Side-chain requirements of an antibody against a bacterial DUF2188 protein

A surface that mixes aromatic and aliphatic side chains with polar groups poses a double problem: a binder must cover the nonpolar patches while replacing the hydrogen bonds that the polar groups lose when water is displaced. The site studied here spread such a mixture over a helix, strands and loops of a bacterial DUF2188 domain-containing protein. The binder was an antibody Fv. All structures and changes in binding were computed, and none was checked by experiment.

Target, possibly one domain of the full protein: MARTIYYVVYHNNQWKIKLGEQHYGPYTTQALAIRSAIDAAHQSGPAHNAQVLVQGTNNQFRTEYTYGADPYPPRG

Starting Fv: VH: EVQLVESGGGLVQPGRSLRLSCAASGFTFSDYIMHWVRQVPGKGLEWVSGINGGTGSTGYVKSVKGRFTISRDNAKNSLYLQMNSLRAEDTALYYCVKGPILLGPAYDFDSWGQGTLVTVSS VL: DIQMTQSPSTLSASVGDRVTITCRASQSIYYFLAWYQQKPGKAPKFLIYKADNLERGTPSRFSGSGDGTEFSLTISSLQPDDFATYYCLEYYGGLYTFGQGTKVEIK

The two are predicted to dock like this:
């Protein structure tokens, strides 16, 4: 039904992961935040149908990882 | 220093209820999955229940589902386990456990309370 | 639910031996597996997370390997402090399952 979404965001001059109302991090690079979000999304298992969405330069989000559709661990 | 202090254990008759509490300090409680793990003296470990600090999602081992309810109060840094319809097989030492975090910079995964003993006997 | 099968149940060894303990999962848990050490009368102590990452303070003689369904914990040169019971734990999918434990005893 509803997906769990991990948003990788640039917030208060730092890369962070937003999950619900909570922010996690900071991460020194976008790549580190993305990988951490993918690990968390995949660990959550099939019931959450999780996705990782990443904030782009114009505040649009791109889908970076979809549980069940993208390989895990992610390809380097 | 991380501290986890369990309370609420005791001797109860089958069919009765107990509520376990765990007071947590020394870390950002809301960032962590918190767990109850039990161990029958001289036996192996059994995960009982867990609750995610971010999503609030809960999980239960099959044998306690529908009888036990895990909850947390992030404002009070407290974890709870409401145990209803207790059975003899629920007799164990119950540990409060800080789980691994995947989203934060902290990697402190080795934090268990001392345990609180629950004995279910007629 | 995921079943974890840990072997052997008991392992007799001498100081200096290389010992290996295995865990098998009933379905893929990727690398979401941890290892714990427990001595009598004590709470379990966390050793390894994500199959092969040593927790801070875990001696370097401990190592983990595996992913998917098959995992192992190796102690390269057993020390007196290492005689204990070891448990694997899967933490995939919101449920958590311990293996049955492996007691490492002095030979």
């Amino acid at each position: 039904m509803a997906r769990t979404i991990y948003y990788v965001v640039y917030h208060n001059n730092q890369w962070k992961i937003k999950l619900g109302e909570q922010h996690y991090g900071p991460y020194t690079t976008q790549a580190l935040a993305i990988r951490s979000a993918i690990d968390a999304a995949h660990q959550s298992g099939p019931a959450h149908n999780a996705q990782v969405l990443v904030q782009g330069t114009n505040n649009q989000f791109r889908t970076e990882y979809t549980y069940g559709a993208d390989p895990y661990p992610p390809r380097g | 220093e991380v501290q986890l202090v369990e309370s609420g254990g005791g001797l109860v008759q089958p069919g009765r209820s107990l509520r376990l509490s765990c007071a947590a300090s020394g870390f950002t409680f809301s960032d962590y999955i918190m767990h109850w793990v039990r161990q029958v003296p001289g036996k192996g470990l059994e995960w009982v229940s867990g609750i995610n600090g971010g999503t609030g999602s809960t999980g239960y081992v099959k044998s306690v589902k529908g009888r036990f309810t895990i909850s947390r109060d992030n404002a009070k840094n407290s974890l709870y386990l409401q145990m209803n319809s207790l059975r003899a097989e629920d007799t164990a030492l119950y540990y409060c456990v800080k789980g691994p975090i995947l989203l934060g910079p902290a990697y402190d995964f080795d934090s268990w309370g001392q345990g609180t003993l629950v004995t279910v006997s007629s | 639910d995921i079943q974890m099968t840990q072997s052997p149940s008991t392992l007799s060894a001498s100081v200096g031996d290389r010992v290996t303990i295995t865990c098998r999962a009933s379905q893929s848990i990727y690398y979401f597996l941890a290892w714990y050490q427990q001595k009598p009368g004590k709470a379990p102590k966390f050793l390894i997370y994500k199959a092969d990452n040593l927790e801070r303070g875990t001696p370097s003689r401990f190592s983990g390997s595996g992913d998917g369904t098959e995992f192992s914990l190796t102690i390269s040169s057993l020390q007196p402090d290492d005689f204990a019971t070891y448990y694997c734990l899967e933490y995939y999918g919101g449920l958590y399952t311990f293996g049955q434990g492996t007691k490492v005893e002095i030979k």

Binder residues carry the prefix H: or L: for the heavy or light chain, whereas target residues have none. Numbering is sequential along each chain. Each round tested one mutation on the current lead, meaning the best design up to that point.

Round 1. Versus the starting design, H:D31Y was predicted to bind better. The aspartate in CDR-H1 had only grazed Y24, whereas the tyrosine packed against it and hydrogen-bonded to the backbone of H23. A ring bearing a hydroxyl probably suited a strand that offered both aromatic surface and backbone polar groups. This variant became the current lead.

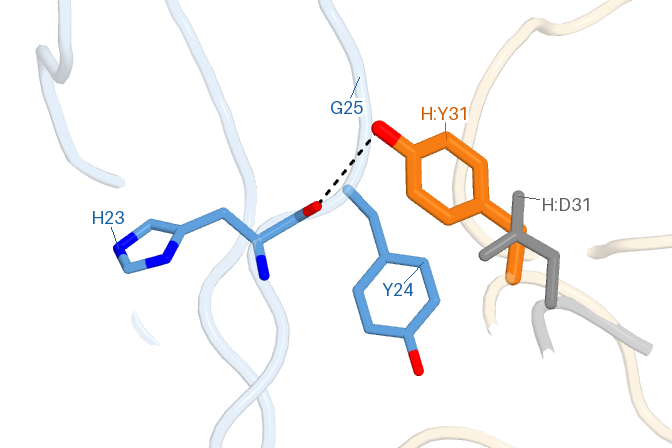
H:D31Y beside H23, Y24 and G25, with the old side chain gray, the new one orange and target residues blue. In every panel, a dashed line is a polar contact in that particular model; some don't hold up in repeat predictions, and the text doesn't count them.

Round 2. Introduced into CDR-L1, L:Y30G gave a predicted affinity that was severely compromised. The tyrosine had rested against H42 and Y72, and with glycine no reliable complex could be modelled. Loss of the ring was the likely cause, although a more flexible loop may have contributed. The mutation was discarded.

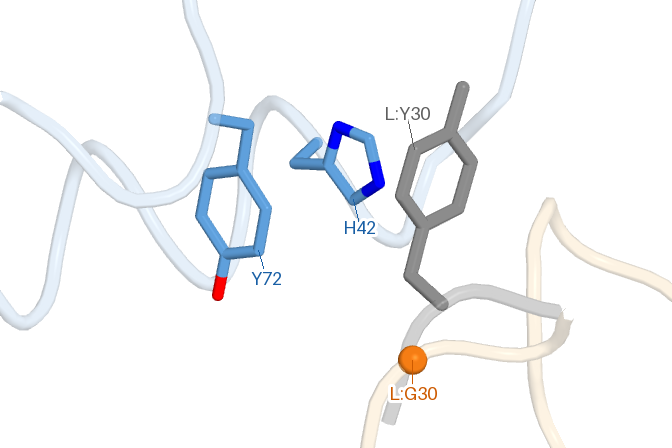
L:Y30G with target residues H42 and Y72.

Round 3. Where H:S30F was made, the computed affinity fell sharply, and serine was retained. This CDR-H1 residue had lain at the edge of Q22 and Y24. The phenylalanine variant could not be placed with confidence, so crowding by the large ring remained only a conjecture.

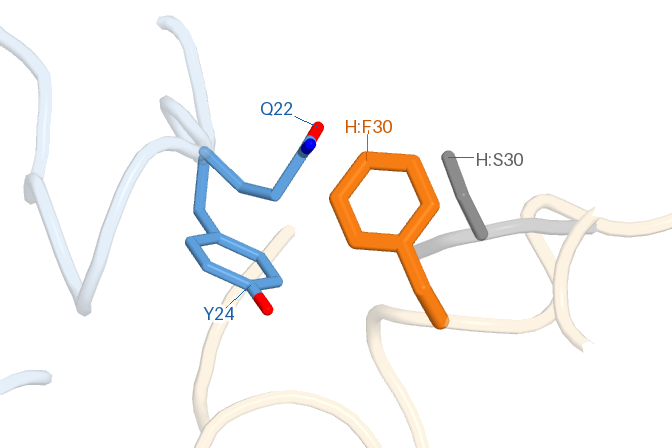
H:S30F with target residues Q22 and Y24.

Round 4. Against the current lead, H:G54N was predicted to bind about equally well and was not adopted. The CDR-H2 glycine had skimmed L19 to Q22, as well as Y24. Asparagine packed on L19 and hydrogen-bonded to its backbone and to Q22 and Y24. H:Y31 gained packing on Q22, while H:T55 lost its contact with L19. The contacts did not explain why the added bonds brought no clear benefit.

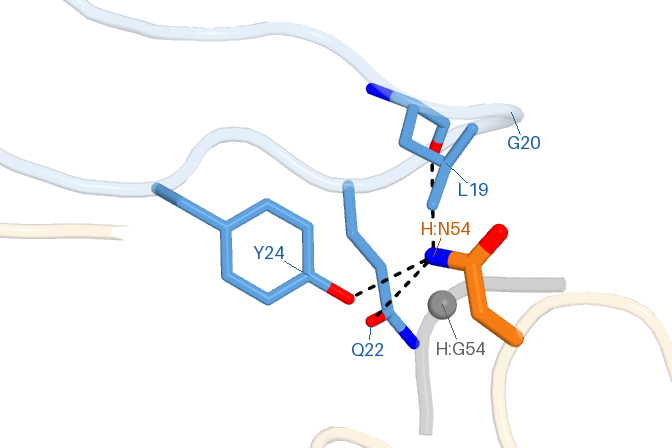
H:G54N with target residues L19, G20, Q22 and Y24.

Round 5. Placed in CDR-H3, H:G104P left the modelled affinity essentially conserved. The glycine backbone had hydrogen-bonded to Y27; proline, which lacks an amide hydrogen, packed on that residue instead. The exchange appeared to be roughly even, and the current lead stood.

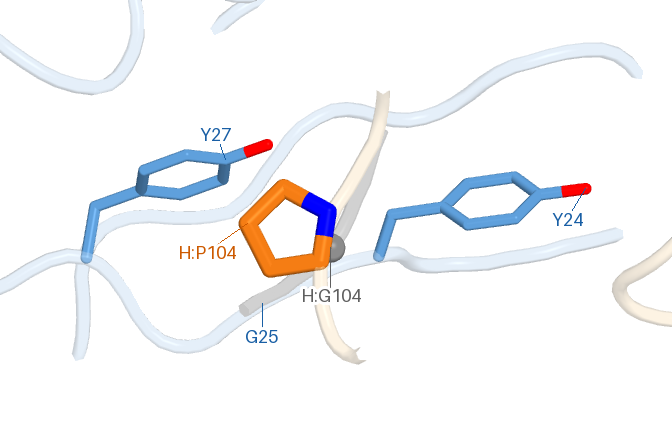
H:G104P with target residues Y24, G25 and Y27.

Round 6. With L:Y92H, the predicted affinity dropped steeply. The CDR-L3 tyrosine had covered H42, Q43 and G45 at the end of the helix and hydrogen-bonded to Y67. The smaller, more polar histidine may have been unable to cover that surface, but the variant yielded no trustworthy structure in which to check. It was rejected.

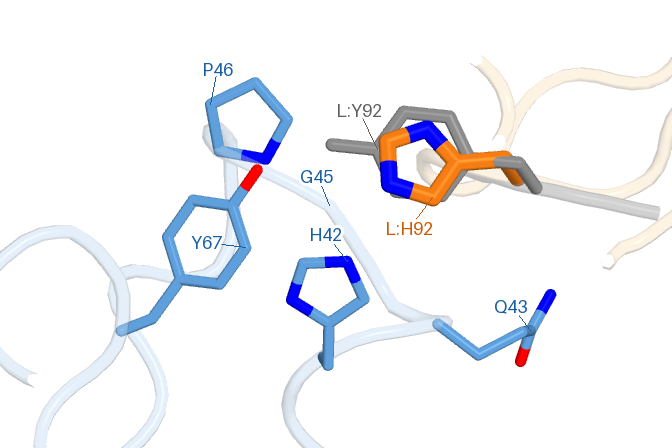
L:Y92H with target residues H42, Q43, G45, P46 and Y67.

Round 7. Relative to the current lead, H:G104D was predicted to bind better. In place of the glycine's backbone bond to Y27, aspartate hydrogen-bonded to both Y27 and S36, whose hydroxyls are natural partners for a carboxylate. Nearby residues also shifted: H:L102 moved from Q43 onto I17 and Y24, H:L103 left Y6 and I17, and H:S30 packed on Q22. The gain may therefore have reflected both the new bonds and the repacking. The mutation was carried forward.

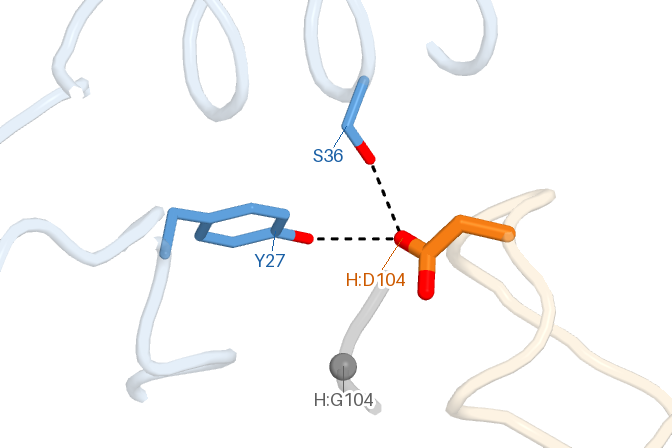
H:G104D with Y27 and S36, the earlier binder superimposed on the new pose.

Round 8. Introduced into this updated design, L:Y92H gave a computed affinity that was again compromised, though less severely. Histidine hydrogen-bonded to H42 but lost the tyrosine's packing on H42, Q43 and G45 and its bond to Y67. H:S30 also lost its packing on Q22. New backbone hydrogen bonds, between H:Y31 and Y24 and between L:G94 and Q43, apparently did not compensate, and tyrosine stayed.

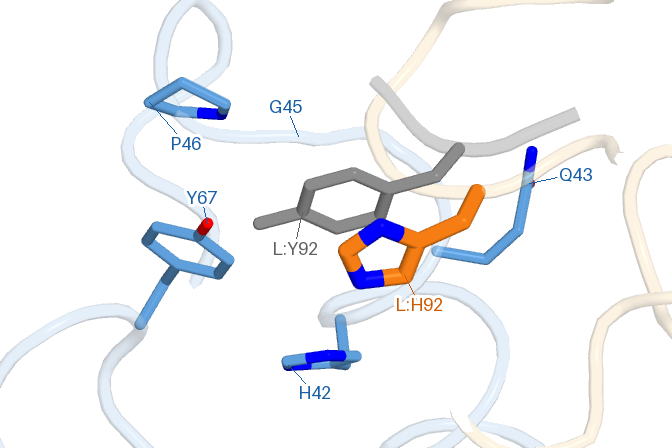
L:Y92H on the updated design, with H42, Q43, G45, P46 and Y67.

Round 9. Where L:Y91Q was made, the expected affinity was largely preserved. Glutamine kept the CDR-L3 backbone hydrogen bond to Q43 but gave up the tyrosine's packing on that residue, suggesting that the ring added little here. The current lead was unchanged.

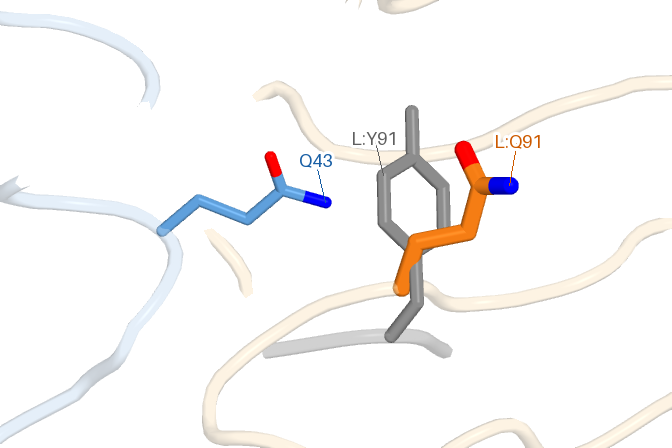
L:Y91Q with target residue Q43.

Round 10. Versus the current lead, L:Y30F was predicted to bind about as well and was not taken up. Phenylalanine packed on H42 and Y72 as tyrosine had. Together with the glycine result, this implied that the ring mattered and its hydroxyl was dispensable.

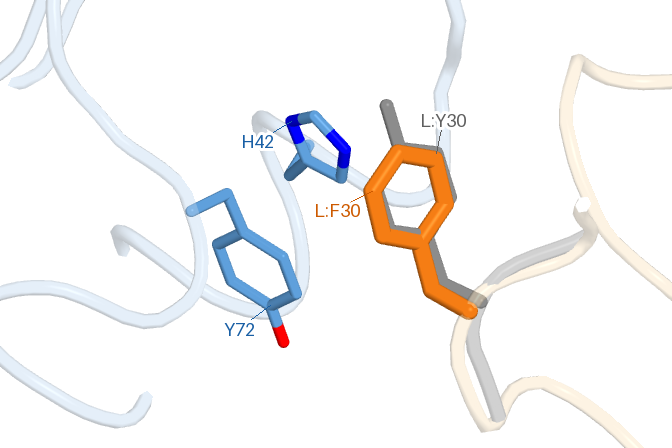
L:Y30F with target residues H42 and Y72.

Round 11. Introduced into CDR-L3, L:G93L gave a modelled affinity that was greatly compromised, and it was set aside. Leucine kept the glycine's backbone-to-backbone bond with Q43 and added packing on G45 and P46. However, L:Y92 exchanged its bond to Y67 for one to H42, while H:S30 and H:Y107 lost packing on Q22 and Y24, respectively. A bulky side chain here may have disturbed the seating of the whole Fv.

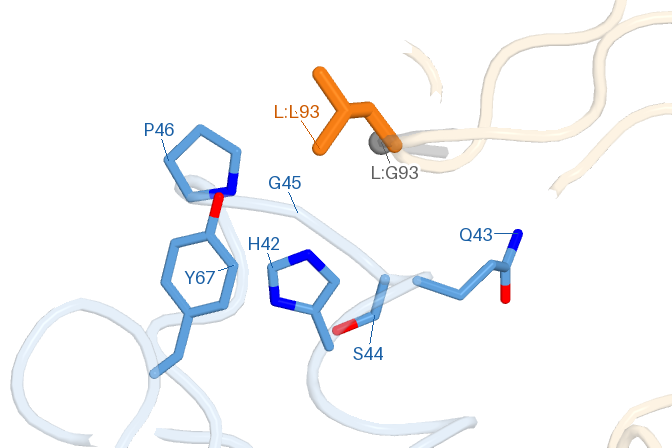
L:G93L with target residues H42 to P46 and Y67.

Round 12. With L:Y92F, the predicted affinity held roughly level, and the current lead remained. Phenylalanine could not bond to Y67, but it kept the packing on H42, Q43 and G45 and extended it to P46. Since histidine had lost this packing, coverage by a six-membered ring seemed more important than the hydrogen bond.

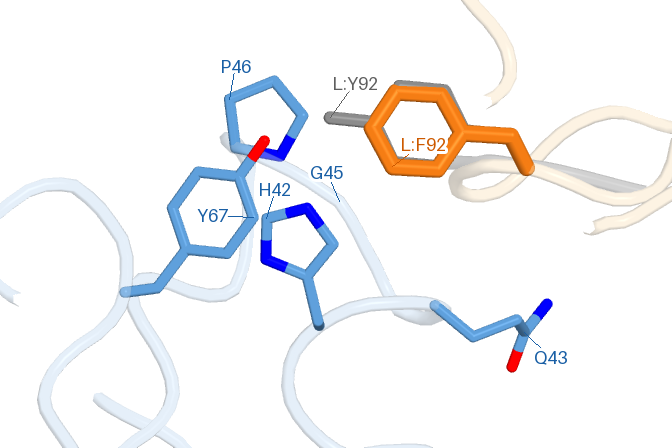
L:Y92F with target residues H42, Q43, G45, P46 and Y67.

Round 13. Compared with the current lead, L:F32H was predicted to bind worse and was dropped. This CDR-L1 position still packed on Q43 and Y72, but a hydrogen bond replaced its packing on H42. Although L:Y31 gained contact with P73, H:L103 and the L:Y91 backbone lost their interactions with Q43, and H:S30 its packing on Q22. As at L:92, a polar bond to H42 seemed a poor substitute for nonpolar contact.

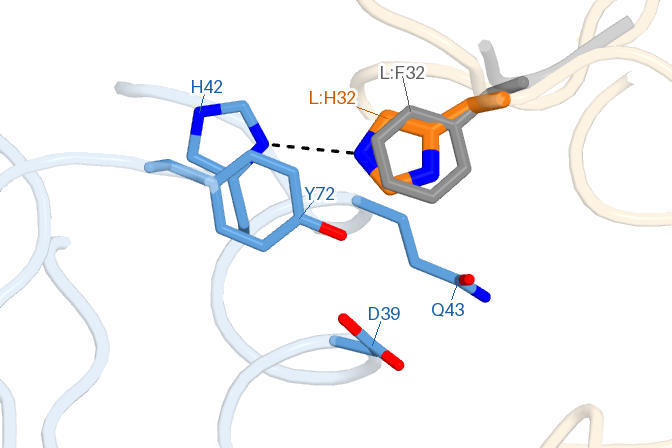
L:F32H with target residues D39, H42, Q43 and Y72.

Round 14. Placed in CDR-H3, H:L102S gave a much poorer computed affinity. Leucine had packed on I17 and Y24, whereas serine merely brushed S36, D39 and A40. H:L103 moved from Q43 onto Y6, I17 and Y24, and H:D104 lost its bonds to Y27 and S36. The leucine, which was retained, had probably helped to hold the loop where the aspartate could reach its partners.

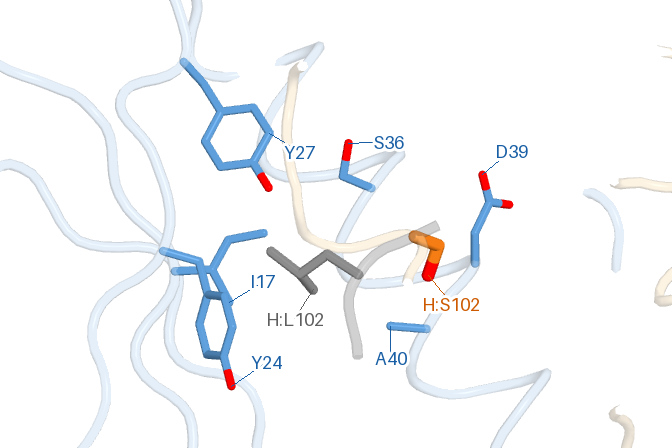
L102S in the heavy chain, with target residues I17, Y24, Y27, S36, D39 and A40.

Round 15. Where L:G93Q was made, the predicted affinity fell markedly, and glycine stayed. Like leucine, glutamine kept the backbone bond with Q43 and packed on G45 and P46. Again L:Y92 gained a bond to H42 and H:S30 lost its packing on Q22, but the bond to Y67 survived. Similar penalties for polar and nonpolar side chains pointed to limited room, or to a backbone conformation suited to glycine.

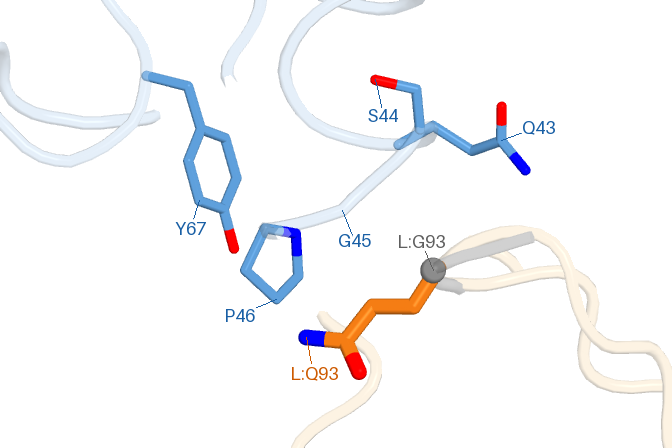
L:G93Q with target residues Q43 to P46 and Y67.

Round 16. Versus the current lead, which now carried H:D104, H:G54N was predicted to bind better and was adopted. Where glycine had made only glancing contact, asparagine packed on L19 and Q22 and hydrogen-bonded to Q22 and the L19 backbone. H:S30 traded its packing on Q22 for a backbone hydrogen bond, the H:Y31 backbone bonded to Y24, and H:D104 packed on Y27, while H:T55 again left L19. The contrast with round 4 suggested that the benefit depended on the arrangement accompanying H:G104D.

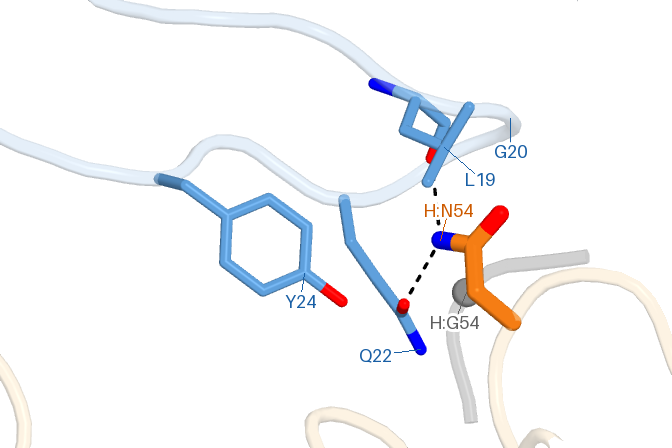
H:G54N on the design carrying H:D104, with L19, G20, Q22 and Y24.

The best design overall combined H:D31Y, H:G104D and H:G54N. It was predicted to bind far better than the starting Fv, and its interface was modelled with moderate confidence.

Final Fv: VH: EVQLVESGGGLVQPGRSLRLSCAASGFTFSYYIMHWVRQVPGKGLEWVSGINGNTGSTGYVKSVKGRFTISRDNAKNSLYLQMNSLRAEDTALYYCVKGPILLDPAYDFDSWGQGTLVTVSS VL: DIQMTQSPSTLSASVGDRVTITCRASQSIYYFLAWYQQKPGKAPKFLIYKADNLERGTPSRFSGSGDGTEFSLTISSLQPDDFATYYCLEYYGGLYTFGQGTKVEIK

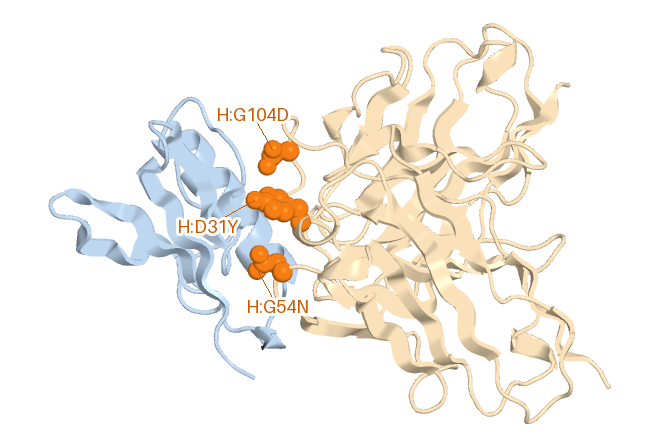
The final complex, with the target pale blue, the binder pale orange and side chains that differ from the start shown as orange spheres.

Along the target's strands, the predictions favored tyrosine at H:31 against Q22 and Y24, and a hydrophobic side chain such as leucine at H:102 against I17 and Y24. They favored aspartate at H:104 for the hydroxyls of Y27 and S36 and, with that in place, asparagine at H:54 for L19 and Q22. Around H42, Q43 and Y72, they called for aromatic packing: tyrosine or phenylalanine at L:30 and L:92, and phenylalanine at L:32. Q43 was also held by backbone bonds from L:91, which tolerated glutamine, and L:93, where glycine was preferred. The salt bridge from L:K50 to D39 was present in both the starting and final models but was not tested. The changes to avoid, on these predictions, were bulk at H:30 or L:93, much smaller residues at L:30 or H:102, and histidine in place of the rings at L:32 and L:92.